# Reshaping a nanobody against MntR

The target is the transcriptional regulator MntR from Akkermansiaceae.

Target sequence: MSTPFTRLSRSAEDYLEAIGHLCRESGKAQVSDVAAMLNVKKPSVTAAVHQLAEEGLITYRRYAPIELTERGKQYADRVIQSHRILQRFLVEIAGLTPERAEIAACSMEHILTFEEIDDMGARLEQQS

Starting nanobody, numbered sequentially rather than by an antibody scheme: DVQLQASGGGSVQAGGSLRLSCVASQNSYLFFFWGWYRQVPGSQRERVALIYRRRIYYAGSVEGRFTISRDNAKNSIYLQMNNLKPEDSAVYYCRADDLSDYWGQGTQVTVSS

Structure prediction before any mutation:
Amino acid sequence: MSTPFTRLSRSAEDYLEAIGHLCRESGKAQVSDVAAMLNVKKPSVTAAVHQLAEEGLITYRRYAPIELTERGKQYADRVIQSHRILQRFLVEIAGLTPERAEIAACSMEHILTFEEIDDMGARLEQQS
Amino acid sequence: DVQLQASGGGSVQAGGSLRLSCVASQNSYLFFFWGWYRQVPGSQRERVALIYRRRIYYAGSVEGRFTISRDNAKNSIYLQMNNLKPEDSAVYYCRADDLSDYWGQGTQVTVSS
Repeated sequence: MSTPFTRLSRSAEDYLEAIGHLCRESGKAQVSDVAAMLNVKKPSVTAAVHQLAEEGLITYRRYAPIELTERGKQYADRVIQSHRILQRFLVEIAGLTPERAEIAACSMEHILTFEEIDDMGARLEQQS
Repeated sequence: DVQLQASGGGSVQAGGSLRLSCVASQNSYLFFFWGWYRQVPGSQRERVALIYRRRIYYAGSVEGRFTISRDNAKNSIYLQMNNLKPEDSAVYYCRADDLSDYWGQGTQVTVSS
């Protein structure tokens, strides 16, 4: 029934994650807000957005905000959920400070498979 | 279930300062977004200052005057508001997002001329 996601590049996932967060706030994402959140220039955002649109993950028209497709929302949510699992694991199990955990989780969420991260999440739920 | 408690609002003269606090009931290290929004009656809420991962966003109207900070040990964020202007008068809301969207009750800031 559900199809596993083929992982995109780290850069594409970082853009999609940022867009996912902005869309959770207001249903859409402004290019300027994505640029600010990722500390990149607007032309870089525009290039990434065109690629994500070609993948069927967002819809984008000139002079309009970015919107997620249903598939794009599902993918963004998976990346976001993976980040949360890693953050929790690194703080609660590995004993990192929240600041250190954030740095590590931002990298690990694009290296580990979704299945590996889900297994880490399952182990968190088994402890008391 | 996470609850957010905002405090520190009040009345000040233009040019004055206030410090807002927002305390999360638990596990704030899981928040992706944590920050402050404000709303004037009849208008939409506007984003004032946010912490996203390790980055900080400020609205242009407050940049250089407001400073957001986070103390993970106390499950808290703060908004230091300096050189306040009458147009900063609003209800300020604390918001956090960890896959669920949490909003605190507002705290009133009133800046008189």

All structures and binding effects here are computed predictions, not experimental measurements.

## 1. Tyr52Lys + Leu99Gln

In the binder, Tyr52 of the CDR2 loop rests against target His21 and Met37. Leu99 of CDR3 touches target Ile80, Gln81 and Arg84, and its backbone hydrogen-bonds to Arg24. Predicted affinity after these swaps stands far below that of the parent sequence, the best design so far, which stays in place.

Lys52 keeps only Met37, and Gln99 only Arg84. Flexible polar side chains probably cover these helical surfaces less well than a ring and a leucine.

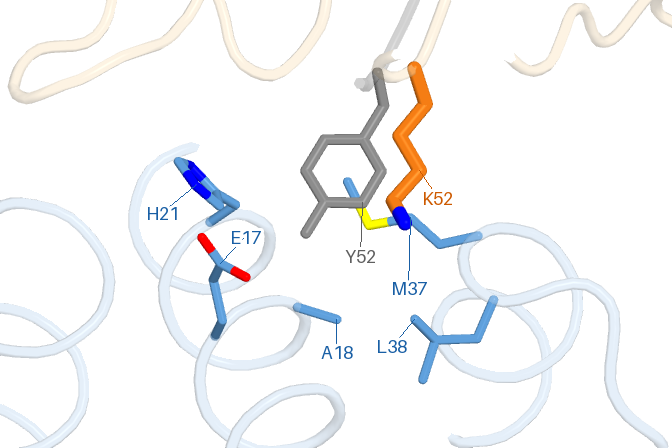
Tyr52Lys beside target His21 and Met37, with the old side chain gray, the new one orange and target residues blue. These views use one predicted model apiece and draw its polar contacts as dashes; the text follows the consensus of the predictions, so the two can differ.

## 2. Tyr29Ser + Leu99Ile

Tyr29 of CDR1 lies across target Val91, Glu92 and Pro98, hydrogen-bonding to Glu92 and, through its backbone, to Gln87. Leu99 links target Arg24 with the Ile80 helix. Built from the parent sequence, this candidate is predicted to be much the weaker binder and is dropped.

Ser29 touches only Pro98, while Ile99 loses Ile80 and the Arg24 bond. Serine is probably too short to replace tyrosine, though either swap could be costly.

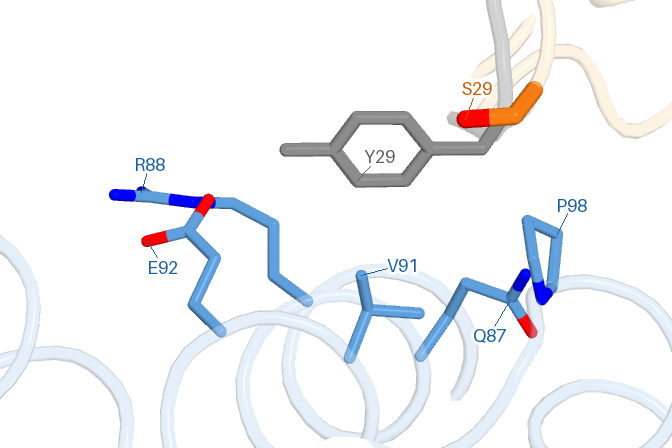
Tyr29Ser near target Gln87, Val91, Glu92 and Pro98.

## 3. Tyr52Arg + Tyr57Phe + Ser100Lys

Tyr52 covers target His21 and Met37, Tyr57 of CDR2 meets target Ala36, and Ser100 of CDR3 grazes target Arg24. The swaps yield a binder expected to grip less firmly than the parent sequence, which is retained.

Arg52 gains a salt bridge to target Glu17 but leaves His21. Phe57 still meets Ala36, and Lys100 finds no lasting partner. The new charge pair may not repay the loss of the ring.

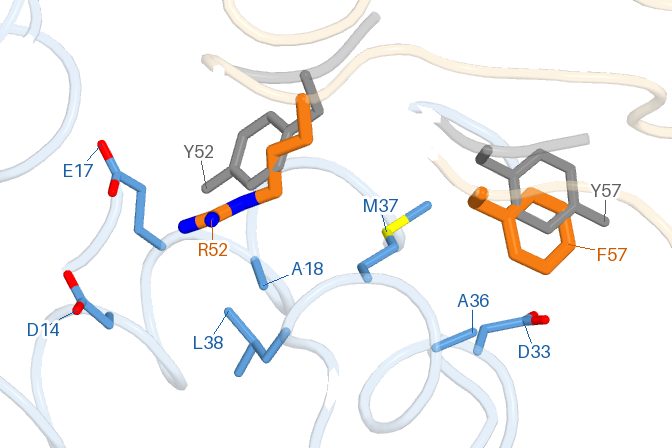
Tyr52Arg + Tyr57Phe near target Glu17, Ala36 and Met37.

## 4. Arg54Asn + Arg55Leu

In CDR2, Arg54 leans on target Glu102 and Ile103, and Arg55 on target Leu38. Predicted binding after the swaps: essentially unchanged, so the parent sequence stays.

Asn54 has no persistent contact, while Leu55 keeps Leu38. Neither arginine forms a salt bridge in the parent, which may explain why their charges seem dispensable.

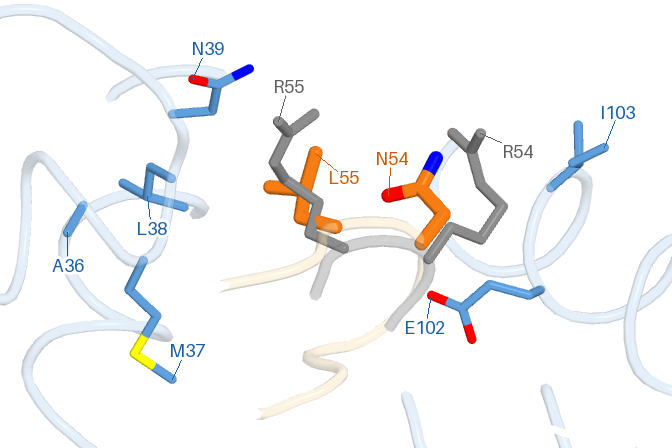
Arg54Asn + Arg55Leu near target Leu38, Glu102 and Ile103.

## 5. Leu30Arg + Tyr52Thr

Leu30 of CDR1 nestles among target Arg84, Gln87 and Arg88, and Tyr52 covers target His21 and Met37. Computed affinity falls far below that of the parent sequence, and the candidate is discarded.

Arg30 brings a positive charge close to Arg84, while Thr52 hardly reaches Met37. Repulsion and lost packing probably both contribute.

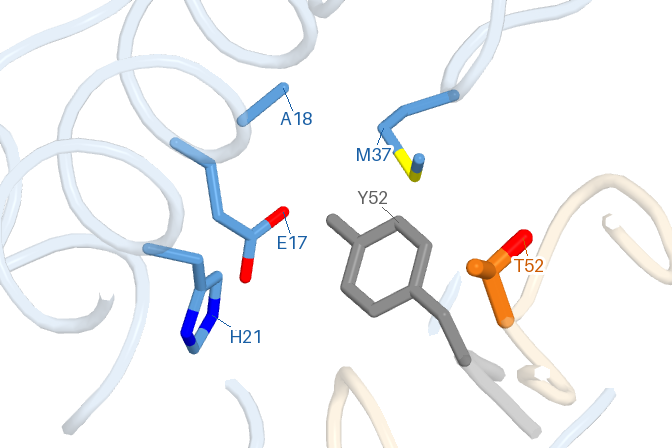
Tyr52Thr beside target His21 and Met37.

## 6. Tyr52Ser + Arg53Asn

Tyr52 sits on target His21 and Met37. Its neighbor Arg53 forms salt bridges with target Glu17, Glu102 and Glu109. This candidate is modelled as a far weaker binder than the parent sequence and is not kept.

Ser52 loses steady contact, and Asn53 holds only Glu102, through packing and a hydrogen bond. A short, neutral amide seems a poor substitute for a long cation amid three carboxylates, although the missing ring may matter too.

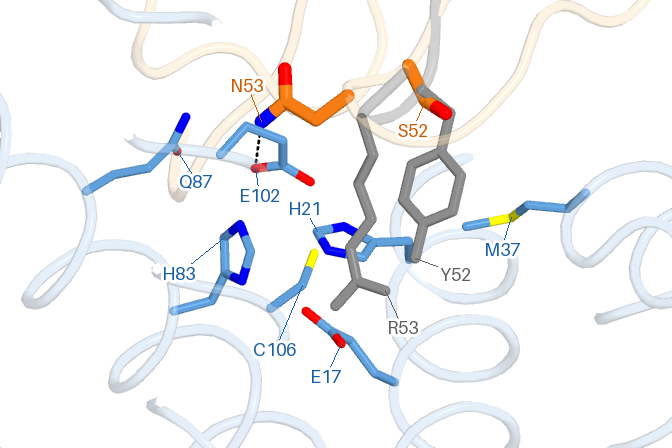
Tyr52Ser + Arg53Asn near target Glu17, His21, Met37 and Glu102.

## 7. Arg53Pro + Leu99Ile

Arg53 engages the target's acidic cluster, while Leu99 lies along target Ile80, Gln81 and Arg84. Swapping both gives a looser predicted grip, so the parent sequence continues.

Pro53 merely brushes target Met37. Ile99 keeps its backbone bond to target Arg24 but packs against Arg84 alone. Lost salt bridges are a likely cost, and isoleucine's earlier branch point may fit the helix less well.

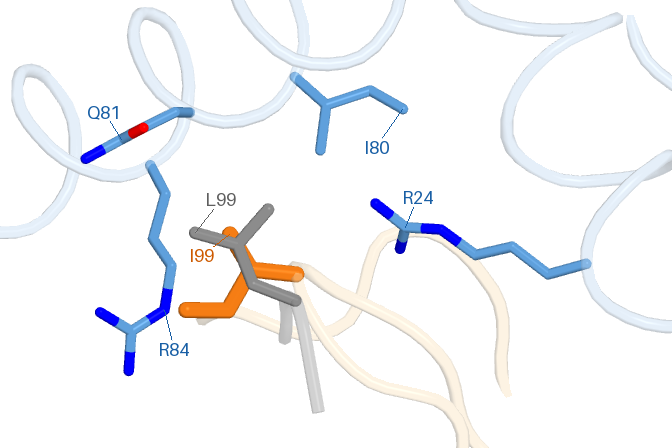
Leu99Ile among target Arg24, Ile80, Gln81 and Arg84.

## 8. Leu30Phe + Phe33Glu + Arg55Ser

Leu30 touches target Arg84, Gln87 and Arg88, Phe33 of CDR1 touches target His21 and Met37, and Arg55 meets target Leu38. Predicted affinity stands below that of the parent sequence, and the swaps are set aside.

Phe30 loses Gln87, Glu33 loses Met37, and Ser55 only skims Met37. A carboxylate probably suits the greasy methionine poorly, but its effect cannot be separated from the others.

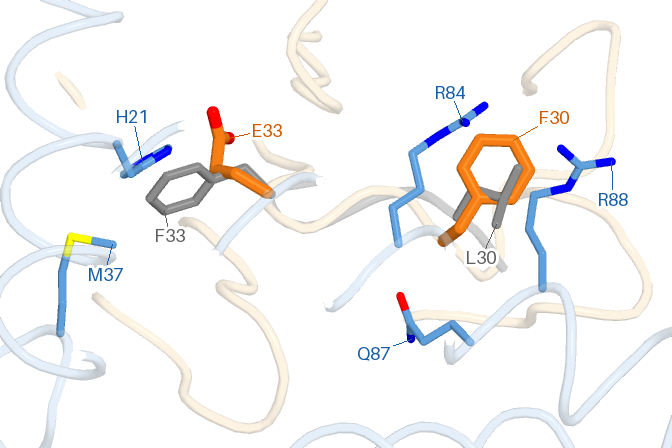
Leu30Phe + Phe33Glu near target His21, Met37, Arg84 and Gln87.

## 9. Leu30Tyr + Asp97Thr

Leu30 sits among target Arg84, Gln87 and Arg88, and Asp97 of CDR3 forms a salt bridge with target Arg24. Against the parent sequence, this candidate is much the weaker binder in the predictions and goes no further.

Tyr30 loses Gln87, and Thr97 trades the salt bridge for a hydrogen bond to target His21. The ring may be too bulky for leucine's site, and the trade may also be unfavorable.

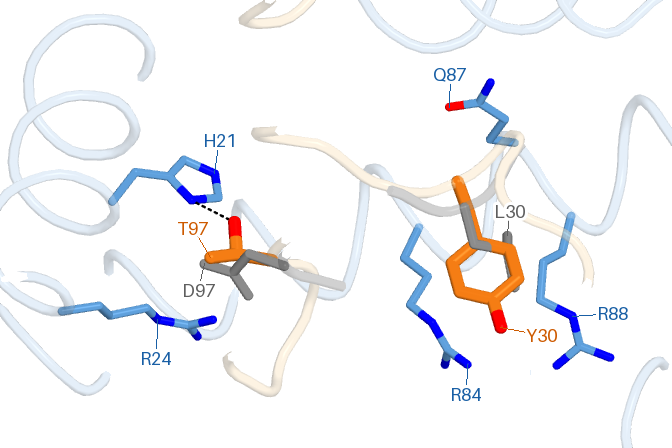
Leu30Tyr + Asp97Thr near target His21, Arg24, Arg84 and Gln87.

## 10. Asp98Ile + Ser100Arg

In CDR3, Asp98 forms a salt bridge with target Arg84, while Ser100 grazes target Arg24. The swaps yield a binder predicted to grip more firmly, and it becomes the parent sequence.

Ile98 only brushes Arg84, and Arg100 scarcely reaches Arg24. A salt bridge disappears without an obvious replacement at either position, so these contacts do not explain the gain.

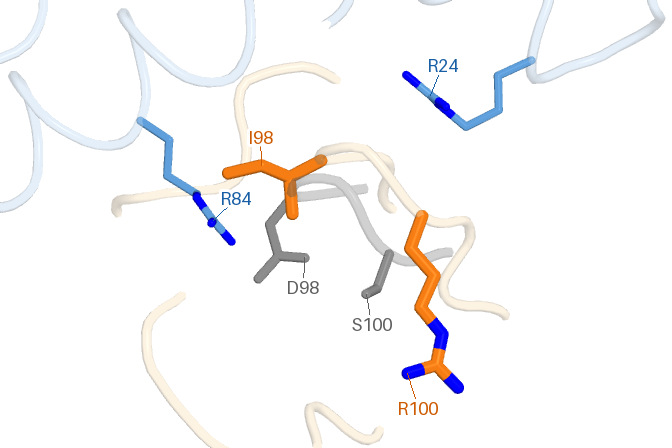
Asp98Ile + Ser100Arg near target Arg24 and Arg84.

## 11. Tyr57His + Arg95Lys + Asp97Leu

Tyr57 meets target Ala36, and Arg95 of CDR3 pairs with target Glu25. Asp97 now hydrogen-bonds to target His21 as well as pairing with Arg24. Modelled binding after the swaps: sharply reduced, leaving the parent sequence in place.

The candidate cannot be placed reliably on the target, so its contacts are unknown. Disturbing two neighboring salt bridges at once is one possible cause.

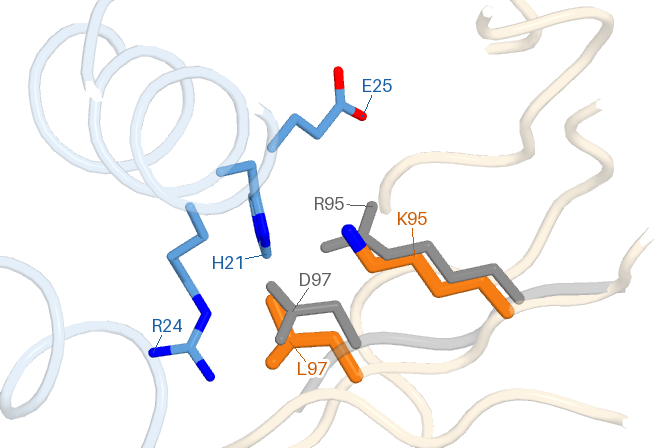
Arg95Lys + Asp97Leu with target His21, Arg24 and Glu25.

## 12. Phe33Leu + Arg55Gln

Phe33 rests on target His21 and Met37, and Arg55 on target Leu38. Predicted affinity stands about level with that of the parent sequence, which is kept.

Leu33 holds His21 but not Met37, while Gln55 shifts to target Asn39. A smaller hydrophobic residue seems adequate at binder position 33, at least in this pairing.

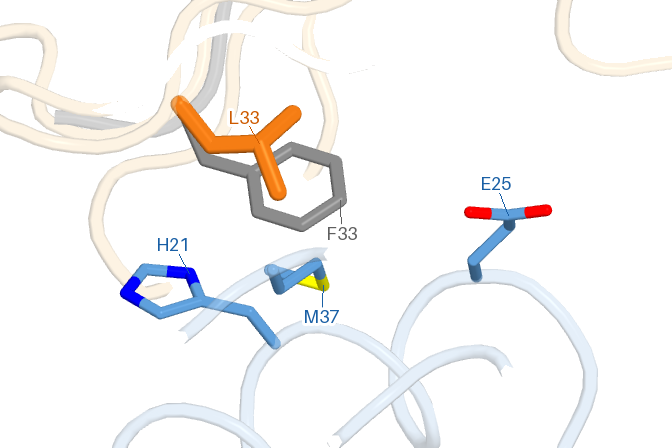
Phe33Leu beside target His21, Glu25 and Met37.

## 13. Leu30Phe + Phe33Leu

Leu30 contacts target Arg84, Gln87 and Arg88, and Phe33 contacts target His21 and Met37. The candidate is computed to be a weaker binder than the parent sequence and is dropped.

Phe30 keeps all three partners and Leu33 keeps His21, but binder Phe32 loses target Arg84 and Gln87. Because Phe33Leu is tolerated in candidate 12, suspicion falls on Leu30Phe, whose ring may displace Phe32.

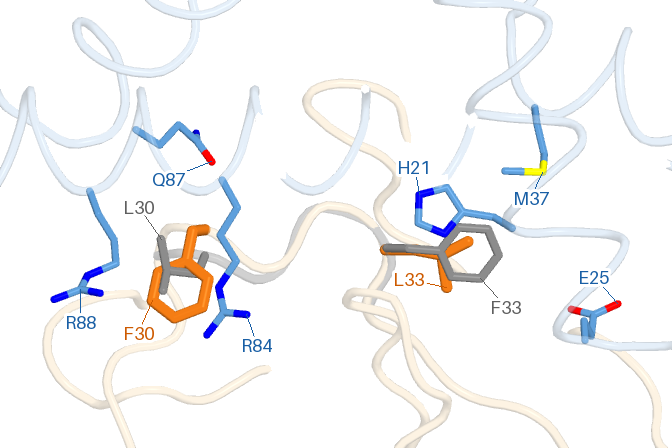
Leu30Phe + Phe33Leu near target His21, Met37, Arg84 and Gln87.

## 14. Leu30Arg + Arg53Pro

Leu30 lies by target Arg84 and Arg88, while Arg53 in this parent forms salt bridges with target Asp14, Glu17 and Glu109. The swaps yield a far looser predicted grip, and the parent sequence stands.

No dependable binding arrangement emerges. Plausibly, the candidate adds positive charge where the target is already positive and removes it where the target is negative. Proline may also distort CDR2.

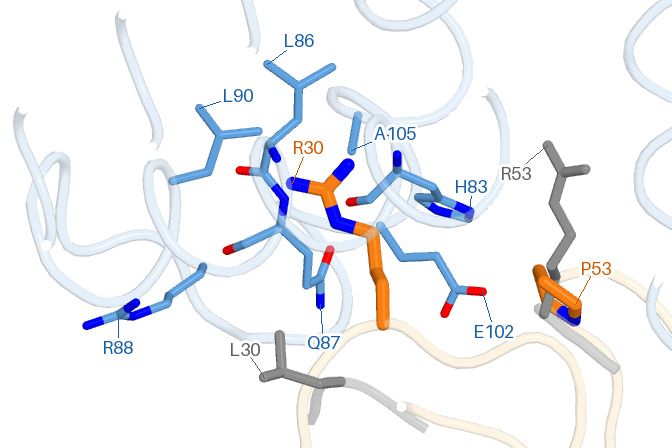
Leu30Arg + Arg53Pro, laid onto the parent's pose, near target His83, Gln87, Arg88 and Glu102.

## 15. Ile56Thr + Tyr57Gln

Ile56 of CDR2 has no regular partner on the target, and Tyr57 rests on target Ala36. Predicted binding after the swaps: improved, making this the parent sequence.

Thr56 likewise makes no steady contact. Gln57 keeps Ala36 and adds a hydrogen bond to target Asp33. An amide donating to a carboxylate could explain the gain, though Thr56 may contribute indirectly.

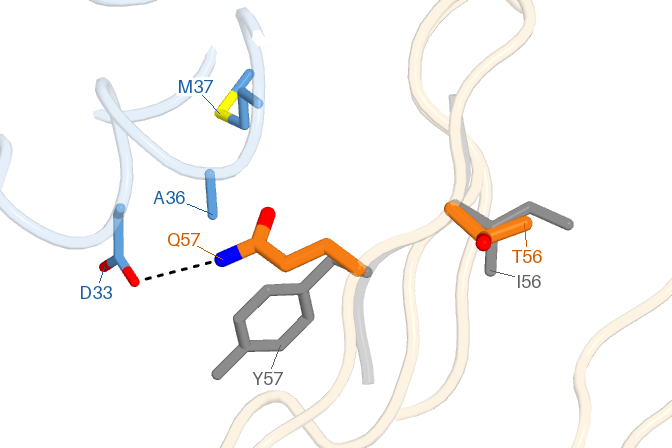
Ile56Thr + Tyr57Gln near target Asp33, Ala36 and Met37.

## 16. Phe32Leu + Phe33Leu + Asp97Ile

Phe32 of CDR1 lies against target His83, Arg84 and Gln87, and Phe33 against target His21, Leu22 and Met37. Asp97 bonds to target His21 and Arg24. Expected affinity lands far below that of the parent sequence, so the candidate is rejected.

Leu32 touches His21 and His83, Leu33 only His21, and Ile97 target Arg24 and Glu25. Binder Tyr29 also loses target Glu92. Shrinking two adjacent rings may unsettle CDR1.

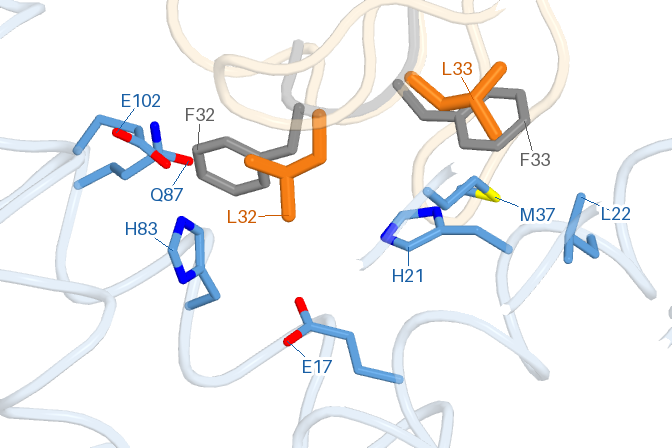
Phe32Leu + Phe33Leu near target His21, Leu22, Met37, His83 and Gln87.

## 17. Phe32Leu + Asp97Ile

Here Phe33 stays, and the swaps replace Phe32, on target His83, Arg84 and Gln87, and Asp97, bonded to target His21 and Arg24. This candidate is predicted to be much the weaker binder, and the parent sequence remains.

Leu32 keeps only His83, Ile97 lies on target Arg24 and Glu25, and binder Tyr29 again loses target Glu92. Keeping Phe33 brings no rescue, so the other two swaps together suffice for a large loss.

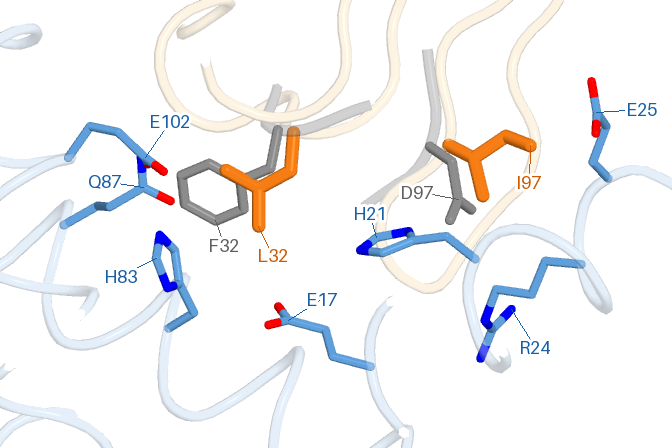
Phe32Leu + Asp97Ile near target Arg24, Glu25, His83 and Gln87.

## 18. Phe31Ile + Asp97Ile + Ile98Asn

Phe31 of CDR1 and Ile98 of CDR3 lack steady target contacts, while Asp97 bonds to target His21 and Arg24. The swaps yield a binder modelled to grip more firmly than the parent sequence, and all three are kept.

Ile31 has no steady partner, and Ile97 lies on target Arg24 and Glu25. Asn98 touches target Arg84 and makes a backbone hydrogen bond to Arg24. Binder Leu30 gains a backbone bond to Arg84, and binder Arg95 trades its Glu25 salt bridge for a bond to that residue's backbone.

These new bonds may outweigh the lost charge pairs, though no single swap can be credited. Since Ile97 is accommodated here, Phe32Leu is the likelier liability in candidates 16 and 17.

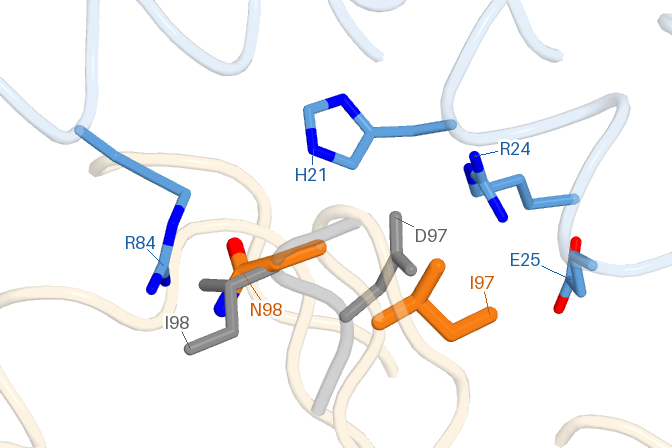
Asp97Ile + Ile98Asn near target His21, Arg24, Glu25 and Arg84.

## The resulting design

Candidate 18 is the best overall, with a confidently modelled interface and far better predicted binding than the start. It carries Phe31Ile + Ile56Thr + Tyr57Gln + Asp97Ile + Asp98Asn + Ser100Arg.

Final sequence: DVQLQASGGGSVQAGGSLRLSCVASQNSYLIFFWGWYRQVPGSQRERVALIYRRRTQYAGSVEGRFTISRDNAKNSIYLQMNNLKPEDSAVYYCRAINLRDYWGQGTQVTVSS

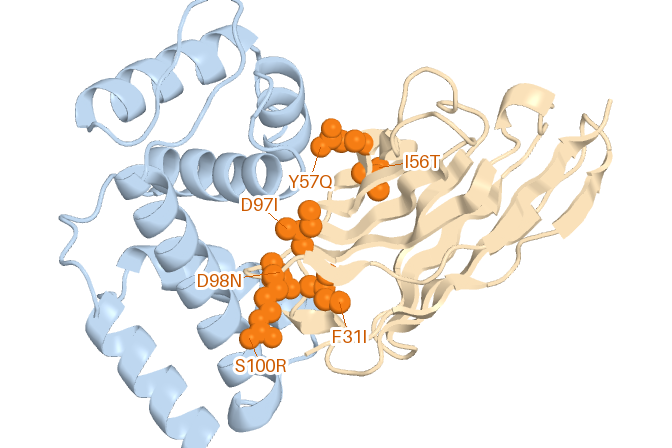
The whole final complex, with the target pale blue, the binder pale orange and side chains that differ from the start as orange spheres.

## What MntR wants from a binder

The predictions favor closely fitted aromatic and hydrophobic side chains on two helical surfaces. Binder Tyr29, Leu30, Phe32 and Leu99 cover the target stretch from Asp77 to Glu92, while binder Phe33 and Tyr52 cover target His21 and Met37. Positive charge is favored at binder Arg53, facing target Asp14, Glu17 and Glu109. Framework Tyr37 and Arg47 also engage target Glu25, though no swap tests them.

There is more freedom elsewhere in the binder. Positions 54 and 55 tolerate neutral residues, and 33 can accept leucine. Gln57 is favored together with Thr56, although its bond to target Asp33 is absent from the final model. Positions 97 and 98 need not be acidic: the best design uses isoleucine for packing and asparagine for packing and a backbone bond.

Because the swaps come in groups, the cautions are inferences. The predictions argue against shrinking the binder's rings at 29 and 32, replacing Tyr52 with small or charged residues, putting arginine or a ring at 30, placing an acid at 33, removing the charge at 53, and exchanging Leu99, even for isoleucine.